# Tuning a minibinder against the molybdopterin synthase sulfur carrier subunit

The target is the molybdopterin synthase sulfur carrier subunit, a small protein that delivers sulfur for molybdenum cofactor synthesis.

Target sequence: MSSSPGTQVSQHVTVRLFASARAATGVGELRLAVPAGASIADALQQLTAAPGEPLEQVLSRCSFLVNAVSTTDRATKLSDGDVIDVMPPFAGG

The site spans target strand residues, including F18, L65, S70 and M87, and nearby loops carrying A68 and F90. An 89-residue minibinder meets it with strands 4 to 7.

Starting binder: PLEFKSDDLTMVYDPKTREMTVTFKGKDPYEALKKLVKENGIKAIDLKRLGFFSKKGEETVYVLTMELAGERSVLLINEKGEYQFYVLA

The predicted pose of the binder on its target:
């Protein structure tokens, strides 16, 4: 097996969740430890659904801000201290 | 409240309540937002046209991040004029 997680360099990012994304996780803000070189996708994988909530379906329709700059590209690389805002589309989904 | 007007788009923002009202009449929210920002001297951080899937197919959302009354904010609007507004930290 590969080395344990305790030997990796970690970065910390803040994820803020709005509207249906907040409902789907049950929280509006999380601080996450991510590996160096992690992407938005990697950070999203650490989110936990509230009981019975379709978190993956909600996230599939979201756009993101990284430090107030919008993107839909989940491969966007994150840096230590980044703030990701998770913006679901309007209720028309 | 602060009022920002152009031909196709009006935004009314109340900094005390942090509430935004948006009226869009036109075909192209990107050009309308660009014109509104220019004509009213709005401090825009980013303006993008983003496409993503909905259950009915690809959907286009226009995202303006800006500074209003000293606070960062984001407006998302679609071609139907439906919008969401959030004050960021």
């Amino acid at each position: 097996m590969s080395s344990s997680p305790g030997t990796q360099v970690s970065q910390h990012v803040t994820v803020r969740l709005f509207a249906s994304a907040r409902a789907a996780t049950g929280v509006g803000e999380l601080r996450l430890a991510v590996p160096a070189g992690a992407s938005i996708a990697d950070a999203l994988q650490q989110l936990t659904a509230a009981p019975g909530e379709p978190l993956e379906q909600v996230l599939s329709r979201c756009s993101f801000l990284v430090n107030a700059v919008s993107t839909t590209d989940r491969a966007t690389k994150l840096s230590d201290g980044d703030v990701i805002d998770v913006m679901p589309p309007f209720a028309g989904g | 409240p602060l009022e920002f007007k152009s031909d196709d788009l009006t935004m009314v923002y109340d900094p005390k309540t942090r509430e935004m009202t948006v009226t869009f009449k036109g075909k192209d929210p990107y050009e309308a937002l660009k014109k509104l920002v220019k004509e009213n001297g709005i401090k825009a951080i980013d303006l993008k046209r983003l496409g993503f899937f909905s259950k009915k197919g690809e959907e286009t959302v226009y995202v303006l991040t800006m500074e209003l009354a000293g606070e960062r904010s984001v407006l998302l609007i679609n071609e139907k004029g439906e919008y969401q507004f959030y004050v960021l930290a």

All structures and outcomes here are computational predictions, judged at the binding interface, and none is measured. Each round mutates the parent sequence, the best design so far. Residues belong to the binder unless identified as the target's.

## Round 1: V74->P and A89->Q

V74, on strand 6, rests against target L65, while A89, on strand 7, grazes target R16. Is the predicted effect of V74->P with A89->Q on affinity enhancing, neutral or detrimental?

Result: Detrimental. P74 touches target L65 and M87, and Q89 stays marginal, but binder T65 and L88 lose contact with target L65. Proline may distort the strand, though neither mutation is tested alone.

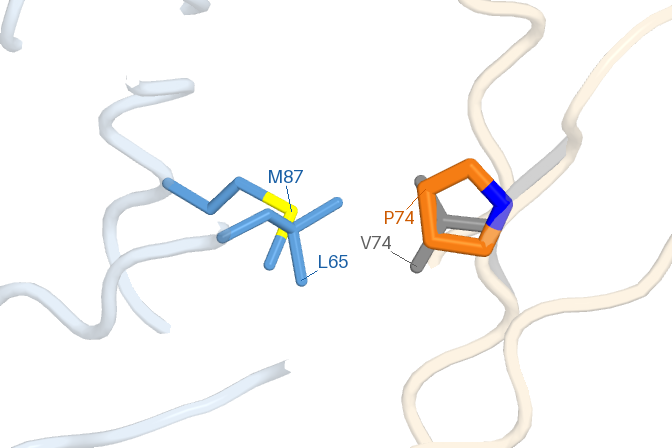
V74->P beside target L65 and M87, with the old side chain gray, the new one orange and target residues blue. Throughout, dashed lines are the polar contacts of just the one model drawn; the text follows the consensus of the predictions, so the two can differ.

## Round 2: N78->Y and Y86->I

N78, on strand 6, meets target F90, and Y86, on strand 7, lies against target F18 and M87. Does N78->Y with Y86->I give a stronger predicted binder, a weaker one or no change?

Result: A much weaker predicted binder, with no reliable placement on the target. Crowding at position 78 or losing the ring at 86 could be responsible.

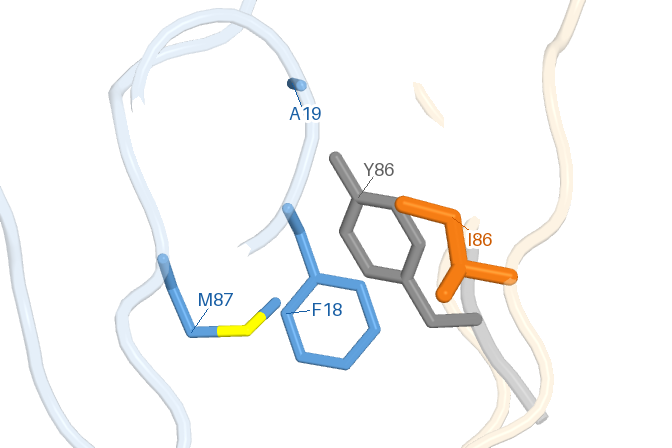
Y86->I beside target F18, A19 and M87.

## Round 3: V63->T

V63, on strand 5, contacts target S70. Is V63->T predicted to improve on the parent sequence?

Result: No, it is roughly equal and is not kept. T63 still contacts target S70, probably because threonine closely matches valine's branched shape.

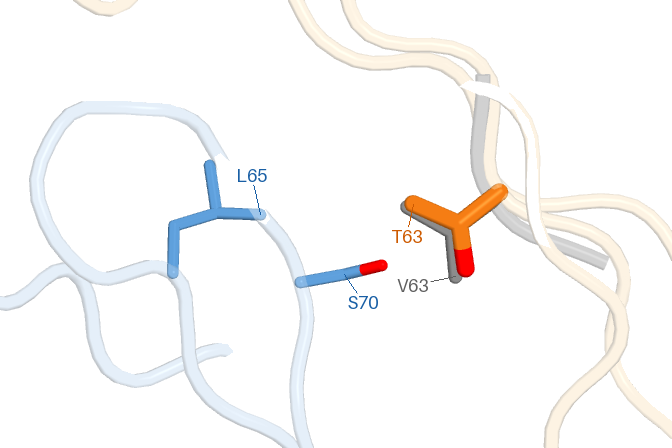
V63->T beside target L65 and S70.

## Round 4: D46->Y

D46, on strand 4, touches target V69 and hydrogen bonds to the backbone and side chain of target S70. Should I prioritize D46->Y when choosing binders to make?

Result: No, predicted binding falls sharply. The variant has no dependable bound arrangement, plausibly because a bulky ring cannot reproduce aspartate's hydrogen bonds.

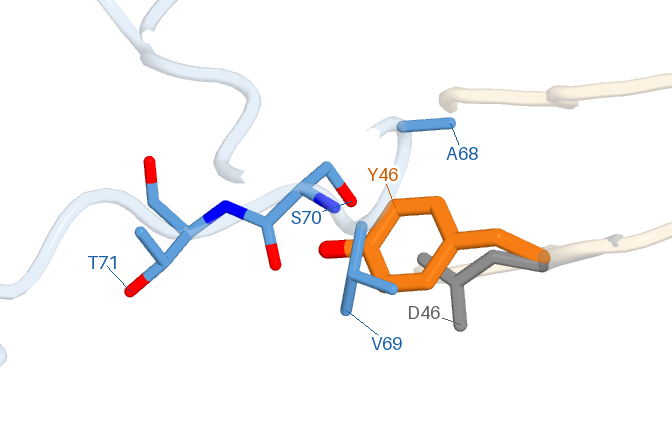
D46->Y laid onto the earlier design's pose, near target V69 and S70.

## Round 5: T65->W

T65, on strand 5, sits against target L65 and A68 and hydrogen bonds to the latter's backbone. How should the predicted effect of T65->W on affinity be classified?

Result: Strongly detrimental. The binder's placement becomes uncertain. Tryptophan is probably too large here, and it lacks threonine's hydroxyl.

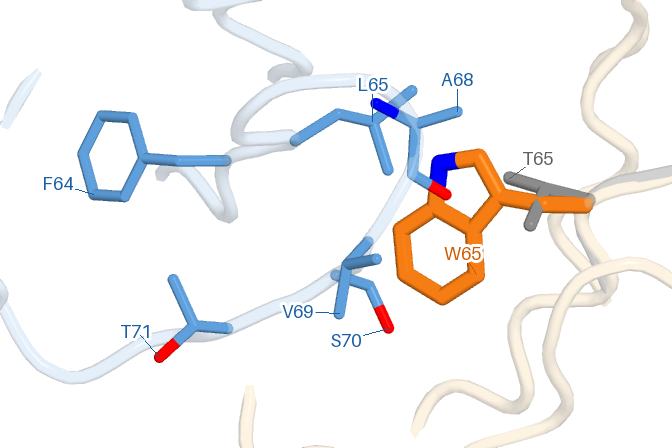
T65->W laid onto the earlier design's pose, near target L65 and A68.

## Round 6: L50->Y

L50, on strand 4, leans on target T71 and T72. Which bin does L50->Y belong in: stronger predicted binder, weaker or no change?

Result: A far weaker predicted binder. No convincing complex emerges, suggesting that the longer, rigid tyrosine fits poorly in leucine's space.

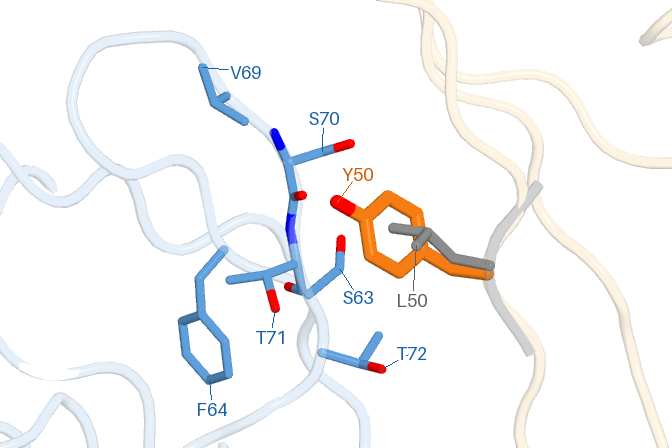
L50->Y laid onto the earlier design's pose, near target S70, T71 and T72.

## Round 7: Q84->F

Q84, on strand 7, touches target F90. Is the Q84->F variant expected to be an improvement?

Result: No, a step backward, and its contacts cannot be assigned with confidence. Although aromatic rings can stack, this spot beside the target's loop may prefer a flexible, polar side chain.

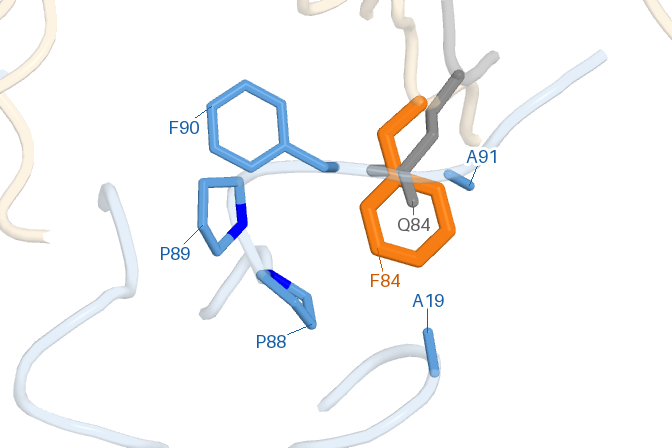
Q84->F beside target P88, P89 and F90.

## Round 8: L88->A

L88, on strand 7, nestles against target F18 and L65. Does L88->A deserve priority?

Result: No, computed binding drops steeply, and the binder has no trustworthy position on the target. Alanine is probably too short to cover this hydrophobic patch.

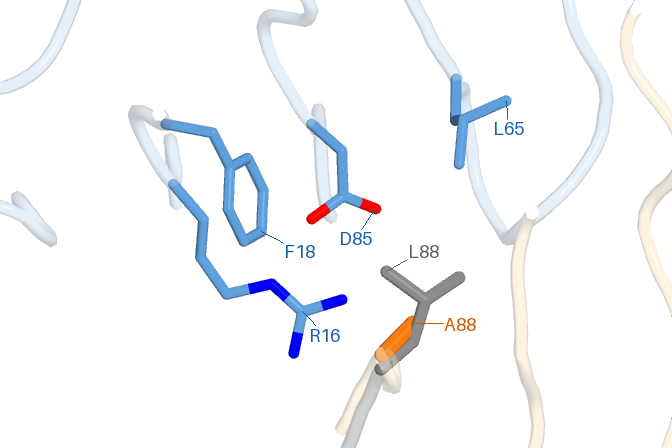
L88->A laid onto the earlier design's pose, near target F18 and L65.

## Round 9: D46->N

The parent sequence is still the starting binder, with D46 touching target V69 and hydrogen bonding to target S70. Is D46->N enhancing, neutral or detrimental for modelled affinity?

Result: Detrimental. N46 only brushes target A68, V69 and S70, and its hydrogen bonds are gone, although L88 gains contact with target D85. Asparagine is about the size of aspartate, so the carboxylate itself seems to matter.

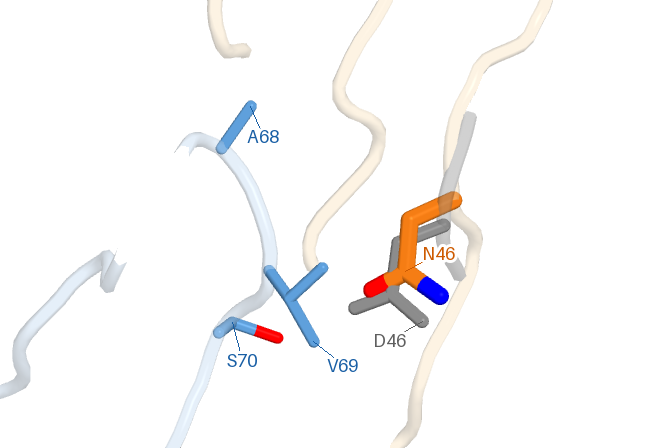
D46->N beside target A68, V69 and S70.

## Round 10: L50->H and L88->H

L50 contacts target T71 and T72, and L88 contacts target F18 and L65. Is predicted binding stronger, weaker or unchanged with L50->H and L88->H together?

Result: Weaker in the prediction, with the docking left in doubt. Polar rings may be poor substitutes for these leucines, but their separate effects are unknown.

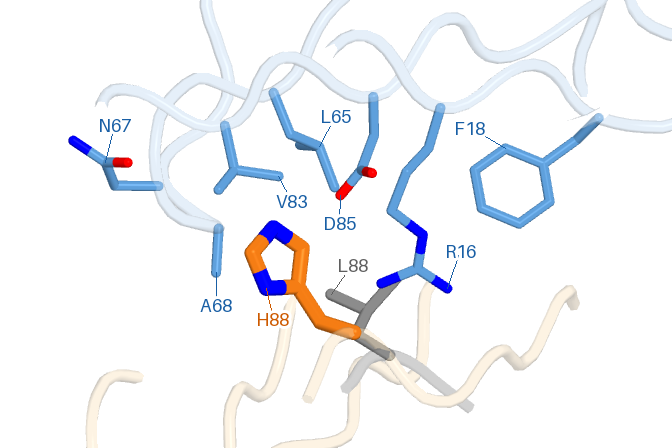
L88->H beside target R16, F18, L65 and D85.

## Round 11: L76->Q

L76, on strand 6, presses against target M87 and F90. Is L76->Q predicted to improve on the parent sequence?

Result: Yes, a large improvement, and the variant becomes the parent sequence. Q76 keeps contact with target F90 but loses target M87, which does not explain the gain. An amide may better suit nearby polar groups, such as target S63.

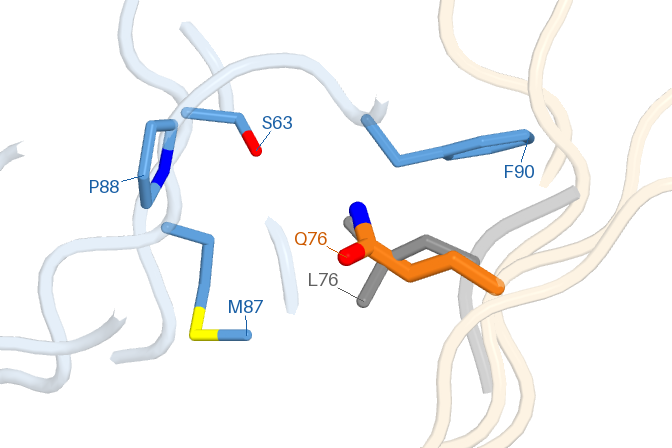
L76->Q beside target S63, M87 and F90.

## Round 12: Y86->L

Y86 lies against target F18 and M87. Should I put Y86->L among the first binders to make?

Result: No, expected binding falls. L86 keeps target F18 but trades target M87 for P88. A broad aromatic ring probably covers this patch better, consistent with round 2.

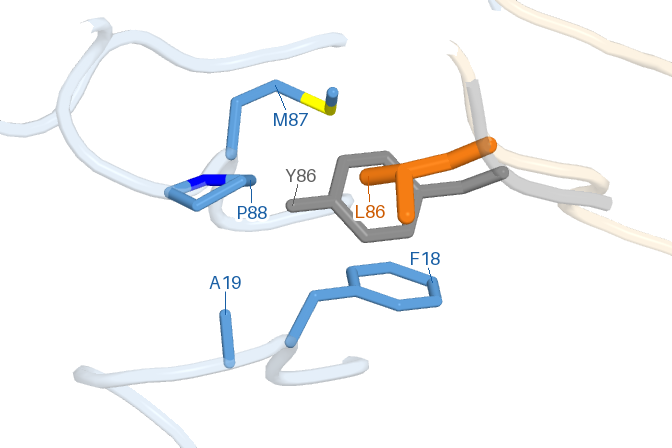
Y86->L beside target F18, M87 and P88.

## Round 13: I77->M

I77, on strand 6, makes only glancing contact with target F90. Is the computed effect of I77->M on affinity enhancing, neutral or detrimental?

Result: Detrimental. M77 is just as peripheral, so the contacts offer no explanation. Branched isoleucine may support the strand better.

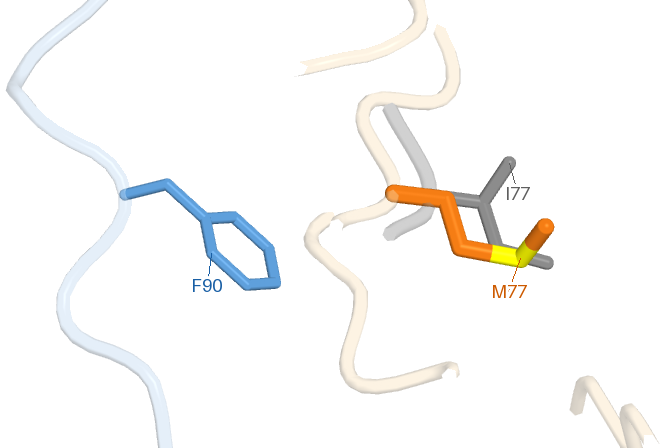
I77->M beside target F90.

## Round 14: V63->T and E82->D

V63 touches target S70, and E82, on strand 7, touches target G92. Where does V63->T with E82->D fall: stronger predicted binder, weaker or no change?

Result: A stronger predicted binder, and both mutations join the parent sequence. T63 stays on target S70, while D82 shifts to target F90. Q76 gains a hydrogen bond to target S63, and Q84 bonds to the backbone of target P88. The neutral round 3 hints that E82->D matters more, but that parent lacked Q76, so the credit stays with the pair.

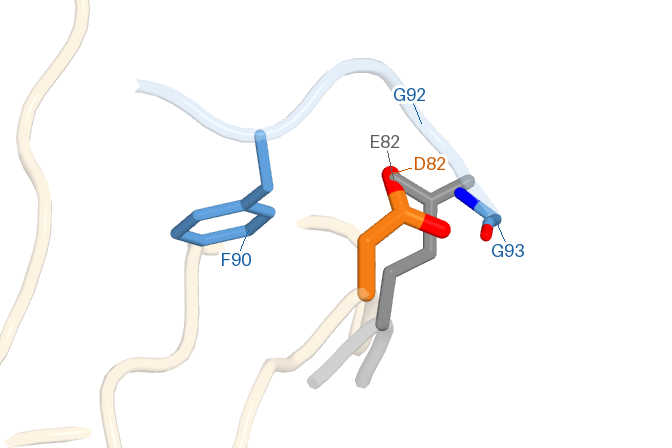
E82->D beside target F90, G92 and G93.

## Round 15: Q76->F

Q76 now hydrogen bonds to target S63 and rests on target F90. Is Q76->F modelled as an improvement?

Result: No, a large step backward. F76 touches target M87 and F90 but cannot make the hydrogen bond. V74 also loses target M87, and Q84 loses its bond to target P88. With leucine and phenylalanine both trailing glutamine, this position appears to favor a polar tip.

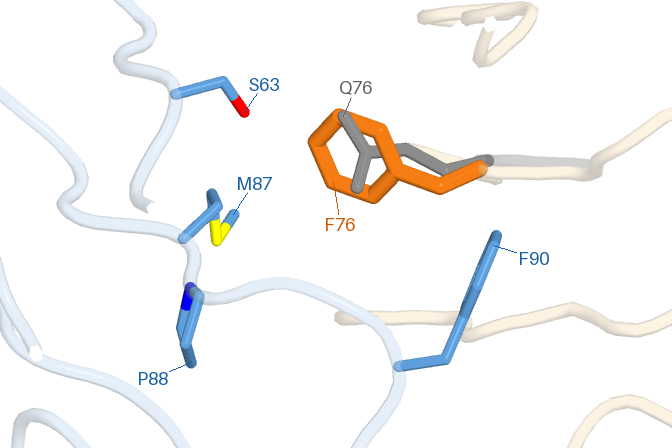
Q76->F beside target S63, M87 and F90.

## Round 16: F52->I

In the current parent sequence, F52, on strand 4, contacts target C62, S63 and T72. Should I prioritize F52->I?

Result: Yes, predicted binding rises, and the mutation is kept. I52 only skims target R61, S63 and T72, while Q76 gains contact with target M87. Removing the ring may let neighboring residues settle closer.

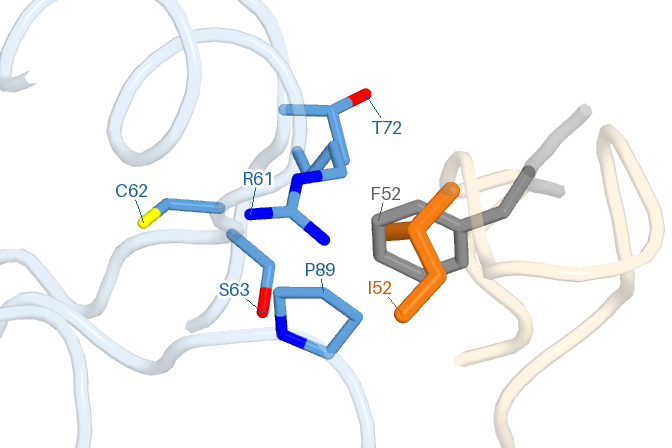
F52->I beside target R61, C62, S63 and T72.

## Which design ranks highest?

The best design carries F52->I, V63->T, L76->Q and E82->D. It ranks far above the start, with a confidently predicted interface.

Final binder: PLEFKSDDLTMVYDPKTREMTVTFKGKDPYEALKKLVKENGIKAIDLKRLGIFSKKGEETVYTLTMELAGERSVLQINEKGDYQFYVLA

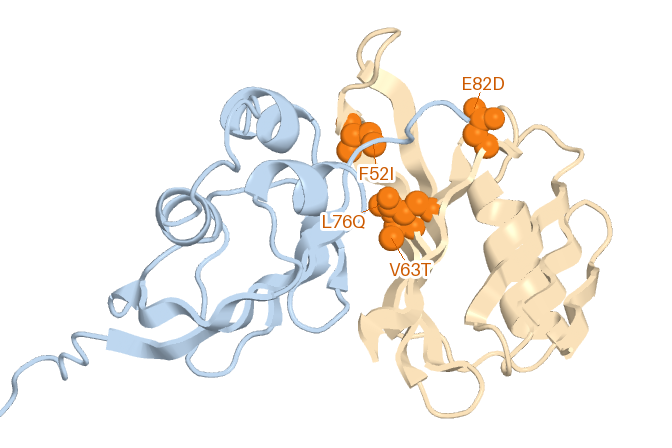
The final complex, with the target pale blue, the binder pale orange and side chains that differ from the start as orange spheres.

## What does this target want from a binder?

The predictions favor well-placed polar groups: aspartate at 46 bonding to target S70, threonine at 65 to the backbone of target A68, glutamine at 76 to target S63, and glutamine at 84 to the backbone of target P88.

Around them, they favor leucine at 50 against target T71 and T72, tyrosine at 86 over target F18 and M87, and leucine at 88 over target F18 and L65. Isoleucine is preferred to phenylalanine at 52. Position 63 accepts valine or threonine, and aspartate at 82 is supported only alongside T63.

They argue against large aromatics at 46, 50, 65, 76 and 84, removing the charge at 46, shrinking 86 or 88, and methionine at 77. Proline at 74 is also suspect, though it appears only in a paired mutation.